The target was mitochondrial glutaredoxin-2 from a mollusc, a member of a family of small thiol redox proteins. The site was a patch where helices, strands and loops brought charged and nonpolar side chains close together.

Target sequence: MGVSSSSPGVDLNSVEAKFIREKIAENCVVIFSKTQCPYCTQAKGIFKNLNVSYEVVELDKITNGPEVGAVLVNMTNARTVPRVFVKGQCVGGASETIALYKSGQLAKMVEGCS

The binder was a nanobody (VHH) that began as: EVQLVESGGGLVQPGGSLRLSCAASGRYFKYSALAWYRQAPGKGRELVAGIISNGDTNYADSVKGRFTISRDNAKNTLYLQMNSLRPEDTAVYYCAAAVGFPNLSLLGDARAYDYWGQGTLVTVSS

The two are predicted to dock like this:
């Protein structure tokens, strides 16, 4: 970073940021999704296979979905859905979730989830 | 929704050790980022150490190697083990929680912490 405050400044106190933060704090697994996204369906299926409850936020079904999506980009440095959170931390999108699942690491990460 | 109560502060000689505890009440403790901040007389609050929900930690350079942050989700308790204490560690130590904190690199931004304890005084003096 330069001498000036060059950080883009993730505003963790915006309404949209607080919504995201509360979702990931309240739920062991949160998937930010869109209803017509095949990769999102695949990610959901992975957690069904693990017999783990997951919370879904369908960005195309909420009024401020674009704004929430923009905050997700700032928080995670990724533009795509799904955005998958486990125990409050982003594990990535579909590709990253699949890789963790296939390696057995995802099963360990969700231990203790209801 | 989260209440934080610190304990374990006191007077200790240079080179000594203390263990601070922060009892948390309320839900979602295990998915929150937790941190210890301190405030010396006449100075602002500074991050001492933080721990996010996956167990990853970050420490201020001034305490690395001497302090250890840990959390016990079964007891809803955050700890700070403080070894090799120095007079410059004298401060009020605060426990803080940020609900749903997804990014380790932002642990130093005090504005991200939603809940703060009352503080516990640590005095390092002969």

Residues are numbered sequentially along each chain, not by an antibody scheme. Each step applied one or two swaps to the incumbent, the best design so far. All structures and binding effects were computed, and none was measured.

The first step combined N to T at position 54 in CDR2 with V to R at position 99 in CDR3. N54 had rested against target Q89, and the V99 backbone had hydrogen-bonded to target R21. The variant was predicted to bind more weakly and could not be placed reliably on the target. Repulsion between the new arginine and R21 was plausible, but neither swap was tested alone.

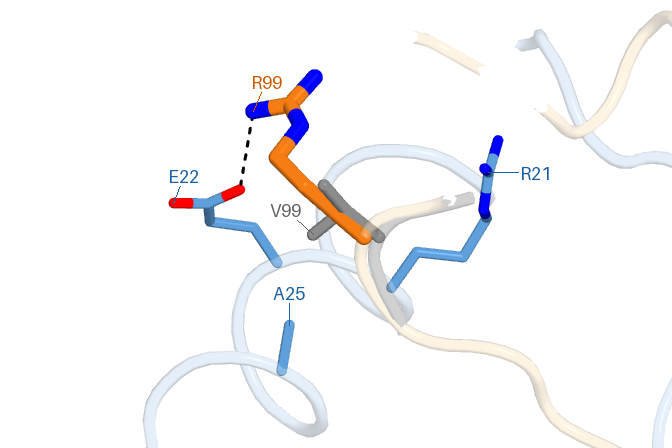
V to R at position 99, with the old side chain in gray, the new one in orange, and target R21, E22 and A25 in blue. Throughout, dashed lines are the polar contacts of just the one model drawn; the discussion ignores those that don't recur across predictions.

Next came Y to L at position 28 in CDR1, where the tyrosine lay against target A25 and E26. Predicted binding was about the same, and the incumbent stayed. Leucine made no lasting contact with the target, suggesting that the ring's packing had contributed little.

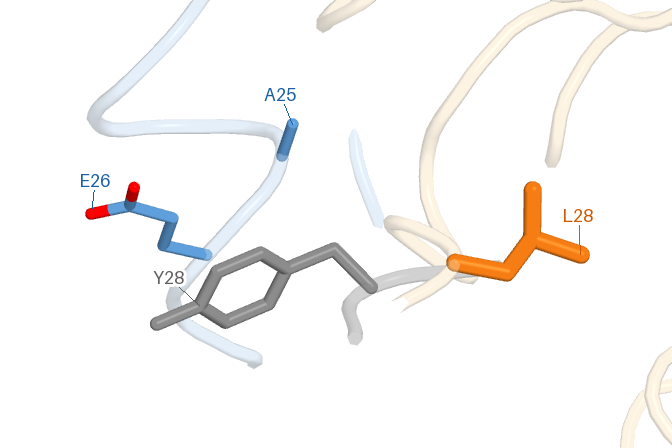
Y to L at position 28, beside target A25 and E26.

Step three swapped Y to Q at position 31, another CDR1 tyrosine, which touched target A25, N27, C28 and K87. This design was expected to bind more weakly. Its placement was uncertain, but a slim polar side chain probably could not cover the surface that the broad ring had.

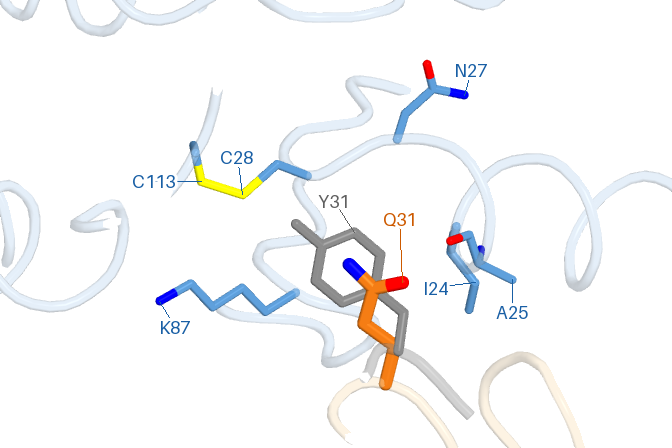
Y to Q at position 31, with target A25, N27, C28 and K87.

Step four paired K to E at position 30 in CDR1 with I to T at position 52 in CDR2. K30 had no consistent partner, while I52 leaned on target Q89. The pair was predicted to bind far more weakly, and no dependable arrangement emerged. The charge reversal, the loss of nonpolar bulk beside Q89, or both could have been responsible.

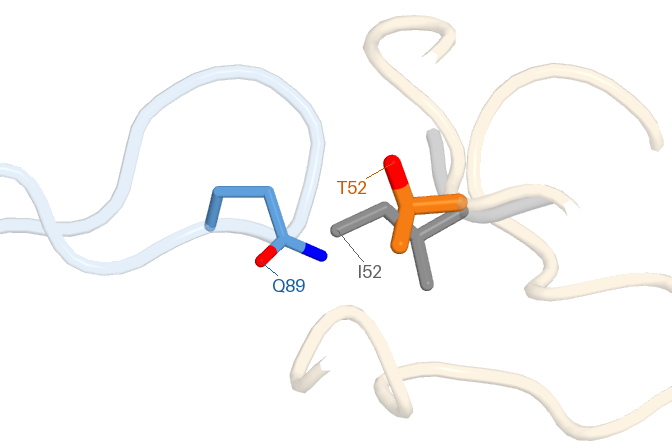
I to T at position 52 near target Q89, overlaid on the incumbent's pose.

In step five the swap was N to M at position 103, a CDR3 residue that only grazed target M75 and Q89. Computed binding hardly moved, so the swap was not kept. The new methionine settled against M75, but binder L106 lost contact with target V10, and the two changes may have cancelled.

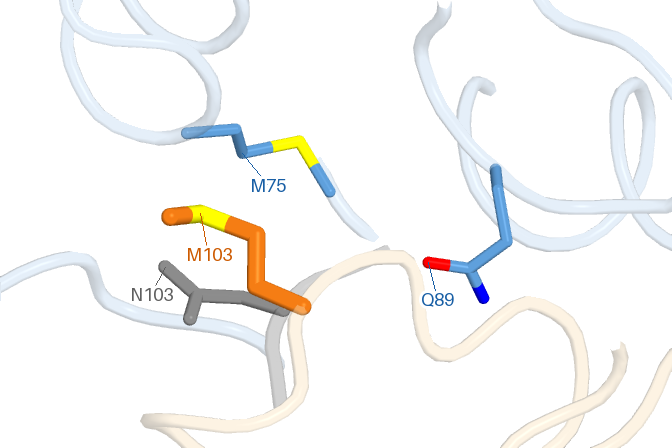
N to M at position 103, beside target M75 and Q89.

Step six returned to the tyrosine spanning target A25, N27, C28 and K87, with Y to D at position 31. The variant was predicted to bind far more weakly. Its contacts could not be assigned. As with glutamine, the ring's packing was presumably missed, and the cost of stripping water from a charged group may have outweighed any attraction to K87.

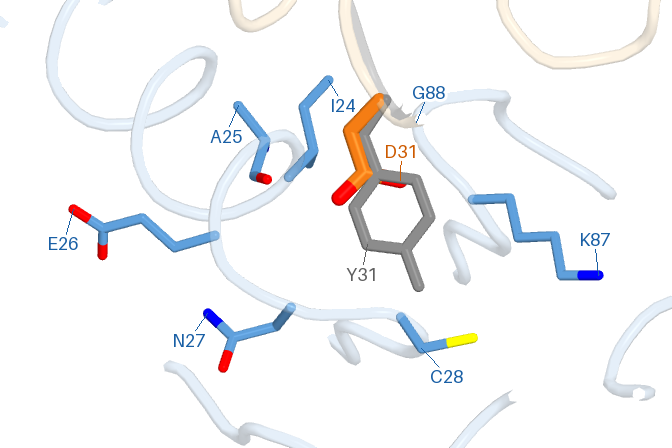
Y to D at position 31 among target A25, N27, C28 and K87, overlaid on the incumbent's pose.

Step seven changed two CDR3 neighbours, V to Y at position 99 and G to D at position 100. V99 held target R21 through its backbone, and G100 brushed target R21, I24 and A25. Modelled binding was much weaker, with no trustworthy placement. Larger side chains may have crowded the target helix, or the loop may have needed glycine's flexibility.

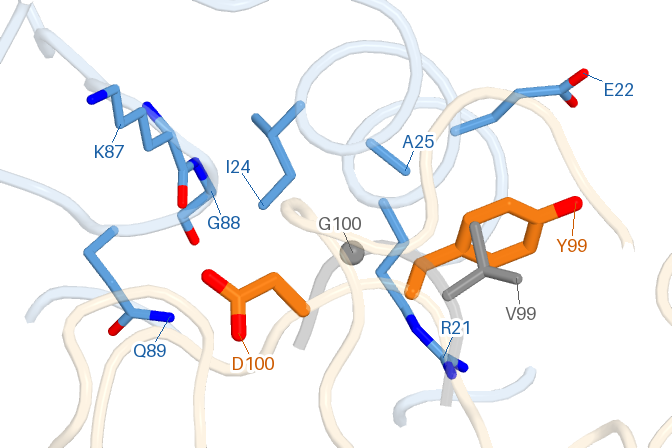
V to Y at position 99 and G to D at position 100 near target R21, I24 and A25, overlaid on the incumbent's pose.

Step eight, Y to F at position 28, removed the hydroxyl from the ring lying on target A25 and E26. The prediction was essentially unchanged, and the starting design remained the incumbent. Phenylalanine kept both contacts, although binder P102 lost its contact with target I24. The hydroxyl appeared dispensable.

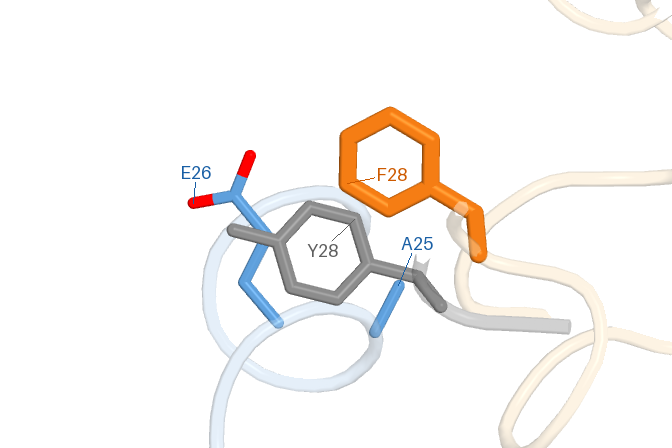
Y to F at position 28, beside target A25 and E26.

Step nine made two CDR3 swaps, L to K at position 106 and A to L at position 112. L106 had touched target V10 and L12, while A112 had touched L12 and made a backbone hydrogen bond to target R21. The design was predicted to bind far more tightly and became the incumbent, carrying both swaps forward.

Binder K106 still lay against target L12 and added a hydrogen bond to target N74, while L112 kept both of alanine's contacts. Elsewhere, binder F101 lost its backbone bond to target Q89, and P102 came away from target I24. The gain may have reflected lysine's polar reach, fuller nonpolar packing by leucine, or both.

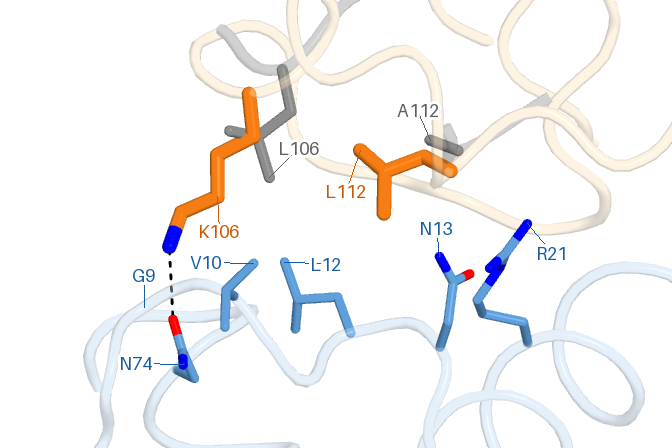
L to K at position 106 and A to L at position 112, with target V10, L12, R21 and N74.

Step ten combined R to N at position 111 with D to R at position 114, both in CDR3. The R111 backbone had hydrogen-bonded to target N13, and D114 had formed a salt bridge with target R21. Against the new incumbent, predicted binding fell sharply, and the complex was poorly defined. Putting a positive charge opposite R21 was a likely cause, though the other swap could have contributed.

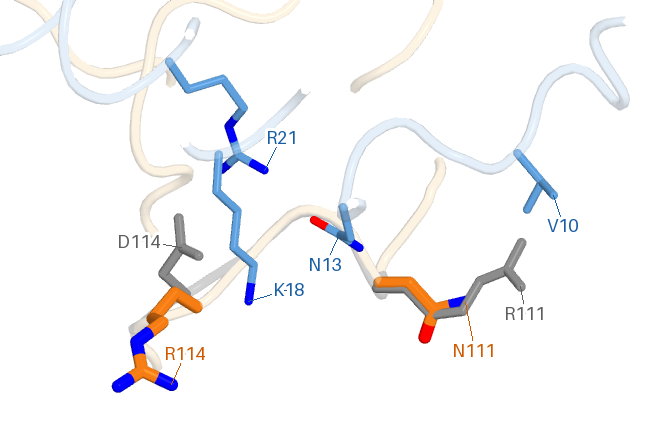
R to N at position 111 and D to R at position 114 near target N13, K18 and R21, overlaid on the incumbent's pose.

Step eleven tried L to Q at position 112, where leucine met target L12 and its backbone bonded to target R21. The result was expected to bind far more weakly and had no reliable placement. Glutamine offers the same backbone groups, so the loss pointed to a need for a nonpolar side chain, either to meet the target or to support the loop.

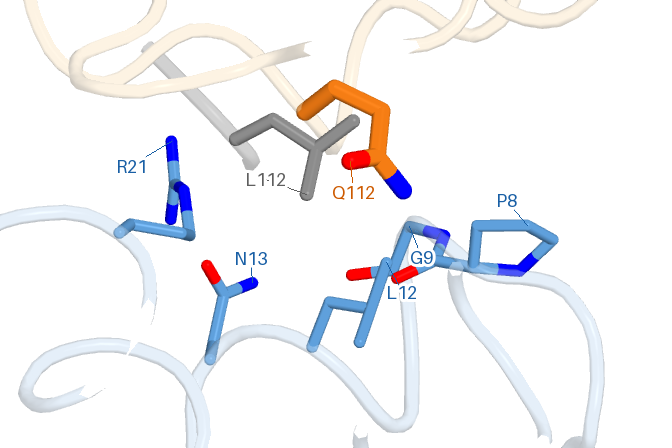
L to Q at position 112, with target L12, N13 and R21.

In step twelve, D to Y at position 114 replaced the acid paired with target R21. Computed binding weakened greatly. No contacts could be assigned, but tyrosine cannot supply the same salt bridge, and this single swap supported the idea that negative charge mattered here.

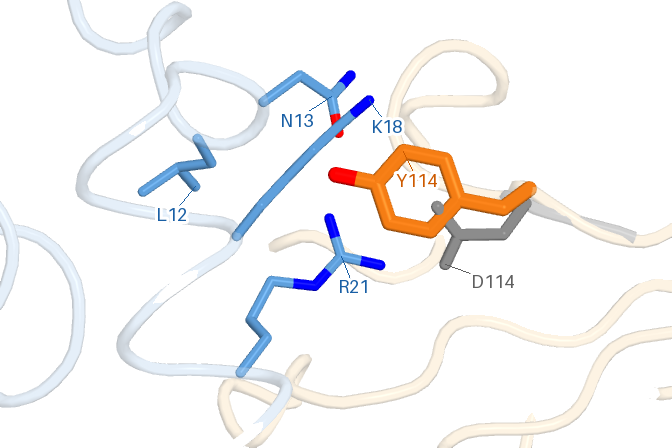
D to Y at position 114 near target K18 and R21, overlaid on the incumbent's pose.

Step thirteen swapped S to Q at position 53 in CDR2. Serine had hydrogen-bonded to target Q89 and to the backbone of target K87. The variant was predicted to bind far more weakly, with its position on the target unresolved. Glutamine can also form hydrogen bonds, but it was probably too long for serine's close approach.

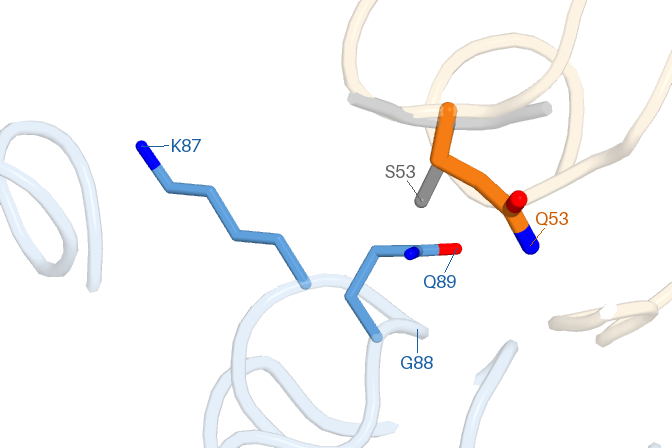
S to Q at position 53, beside target K87, G88 and Q89.

Step fourteen joined N to P at position 103 with L to F at position 112. In this incumbent N103 hydrogen-bonded to the backbone of target M75, and L112 contacted target L12 and R21. Much weaker binding was predicted, without a convincing complex. Proline may have removed that bond or distorted the loop, and phenylalanine may have been too bulky, but their effects could not be separated.

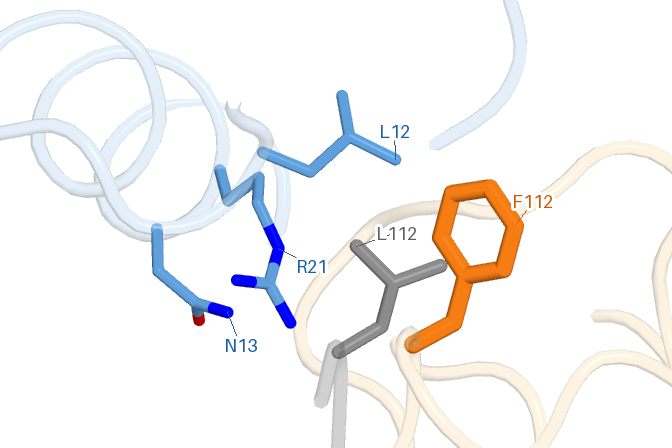
L to F at position 112, with target L12, N13 and R21.

Step fifteen was I to R at position 52, where isoleucine by then only skimmed target Q89. The design was modelled to bind far more weakly and could not be positioned with confidence. So slight a contact did not explain the drop, though a long, charged side chain may have disturbed the neighbouring loops.

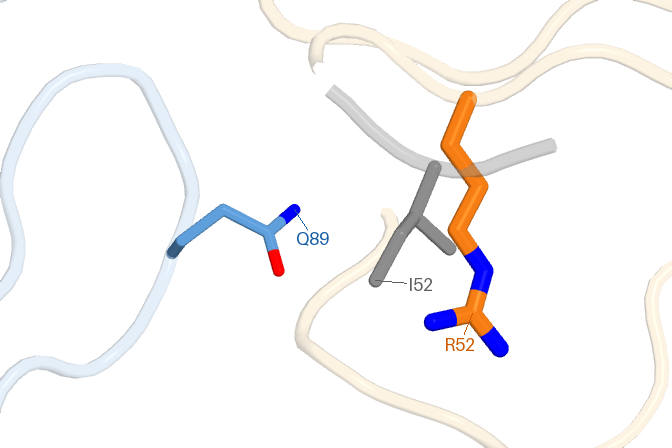
I to R at position 52, beside target Q89.

Step sixteen swapped Y to K at position 28. The tyrosine lay on target A25 and E26 and, in this incumbent, also hydrogen-bonded to E26. The variant was predicted to bind more tightly and became the incumbent. Lysine kept the packing and formed salt bridges with target E22 and E26. Since leucine and phenylalanine had made little difference earlier, matching the helix's negative charge was the likely benefit.

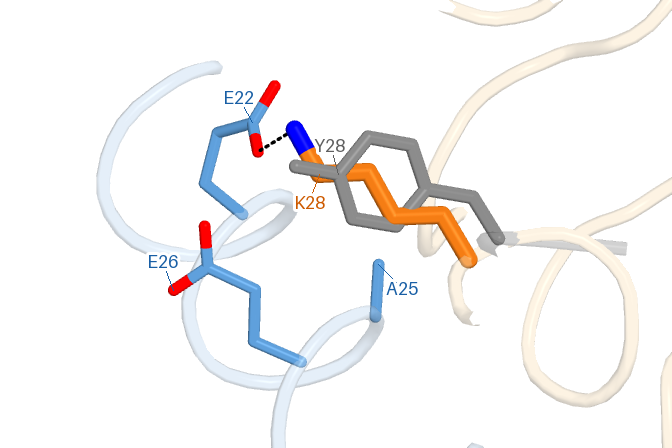
Y to K at position 28, with target E22, A25 and E26.

That design was the best overall and was predicted to bind far more tightly than the start, with a confidently modelled interface. It carried Y to K at position 28, L to K at position 106 and A to L at position 112.

Final sequence: EVQLVESGGGLVQPGGSLRLSCAASGRKFKYSALAWYRQAPGKGRELVAGIISNGDTNYADSVKGRFTISRDNAKNTLYLQMNSLRPEDTAVYYCAAAVGFPNLSKLGDARLYDYWGQGTLVTVSS

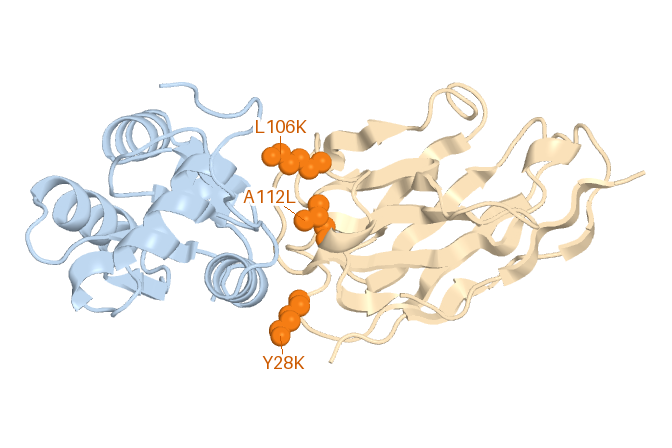
The whole final complex, with the target in pale blue, the binder in pale orange and the side chains that differ from the start as orange spheres.

For this target, the predictions favored a binder that matched the charges along one helix: lysine at position 28 facing target E22 and E26, and aspartate at position 114 facing target K18 and R21. They also favored tyrosine at position 31, spread over target A25, N27, C28 and K87, and a small hydrogen-bonding serine at position 53 beside target K87 and Q89.

CDR3 supplied a frame of backbone hydrogen bonds, from V99 and L112 to target R21, from R111 to target N13 and from P102 to target Q89. Binder F101 added packing against target L12 and R21, as did binder N54 against Q89. Lysine at position 106 and leucine at position 112 were favored as a pair, although neither side chain kept a steady target contact in the final model, leaving their exact role uncertain.

The predictions argued against replacing the ring at position 31 with a smaller polar group, giving up the acid at 114, or placing glutamine at 53 or 112 or arginine at 52. Larger residues at positions 99 and 100 also looked unfavorable, though only on the evidence of paired swaps.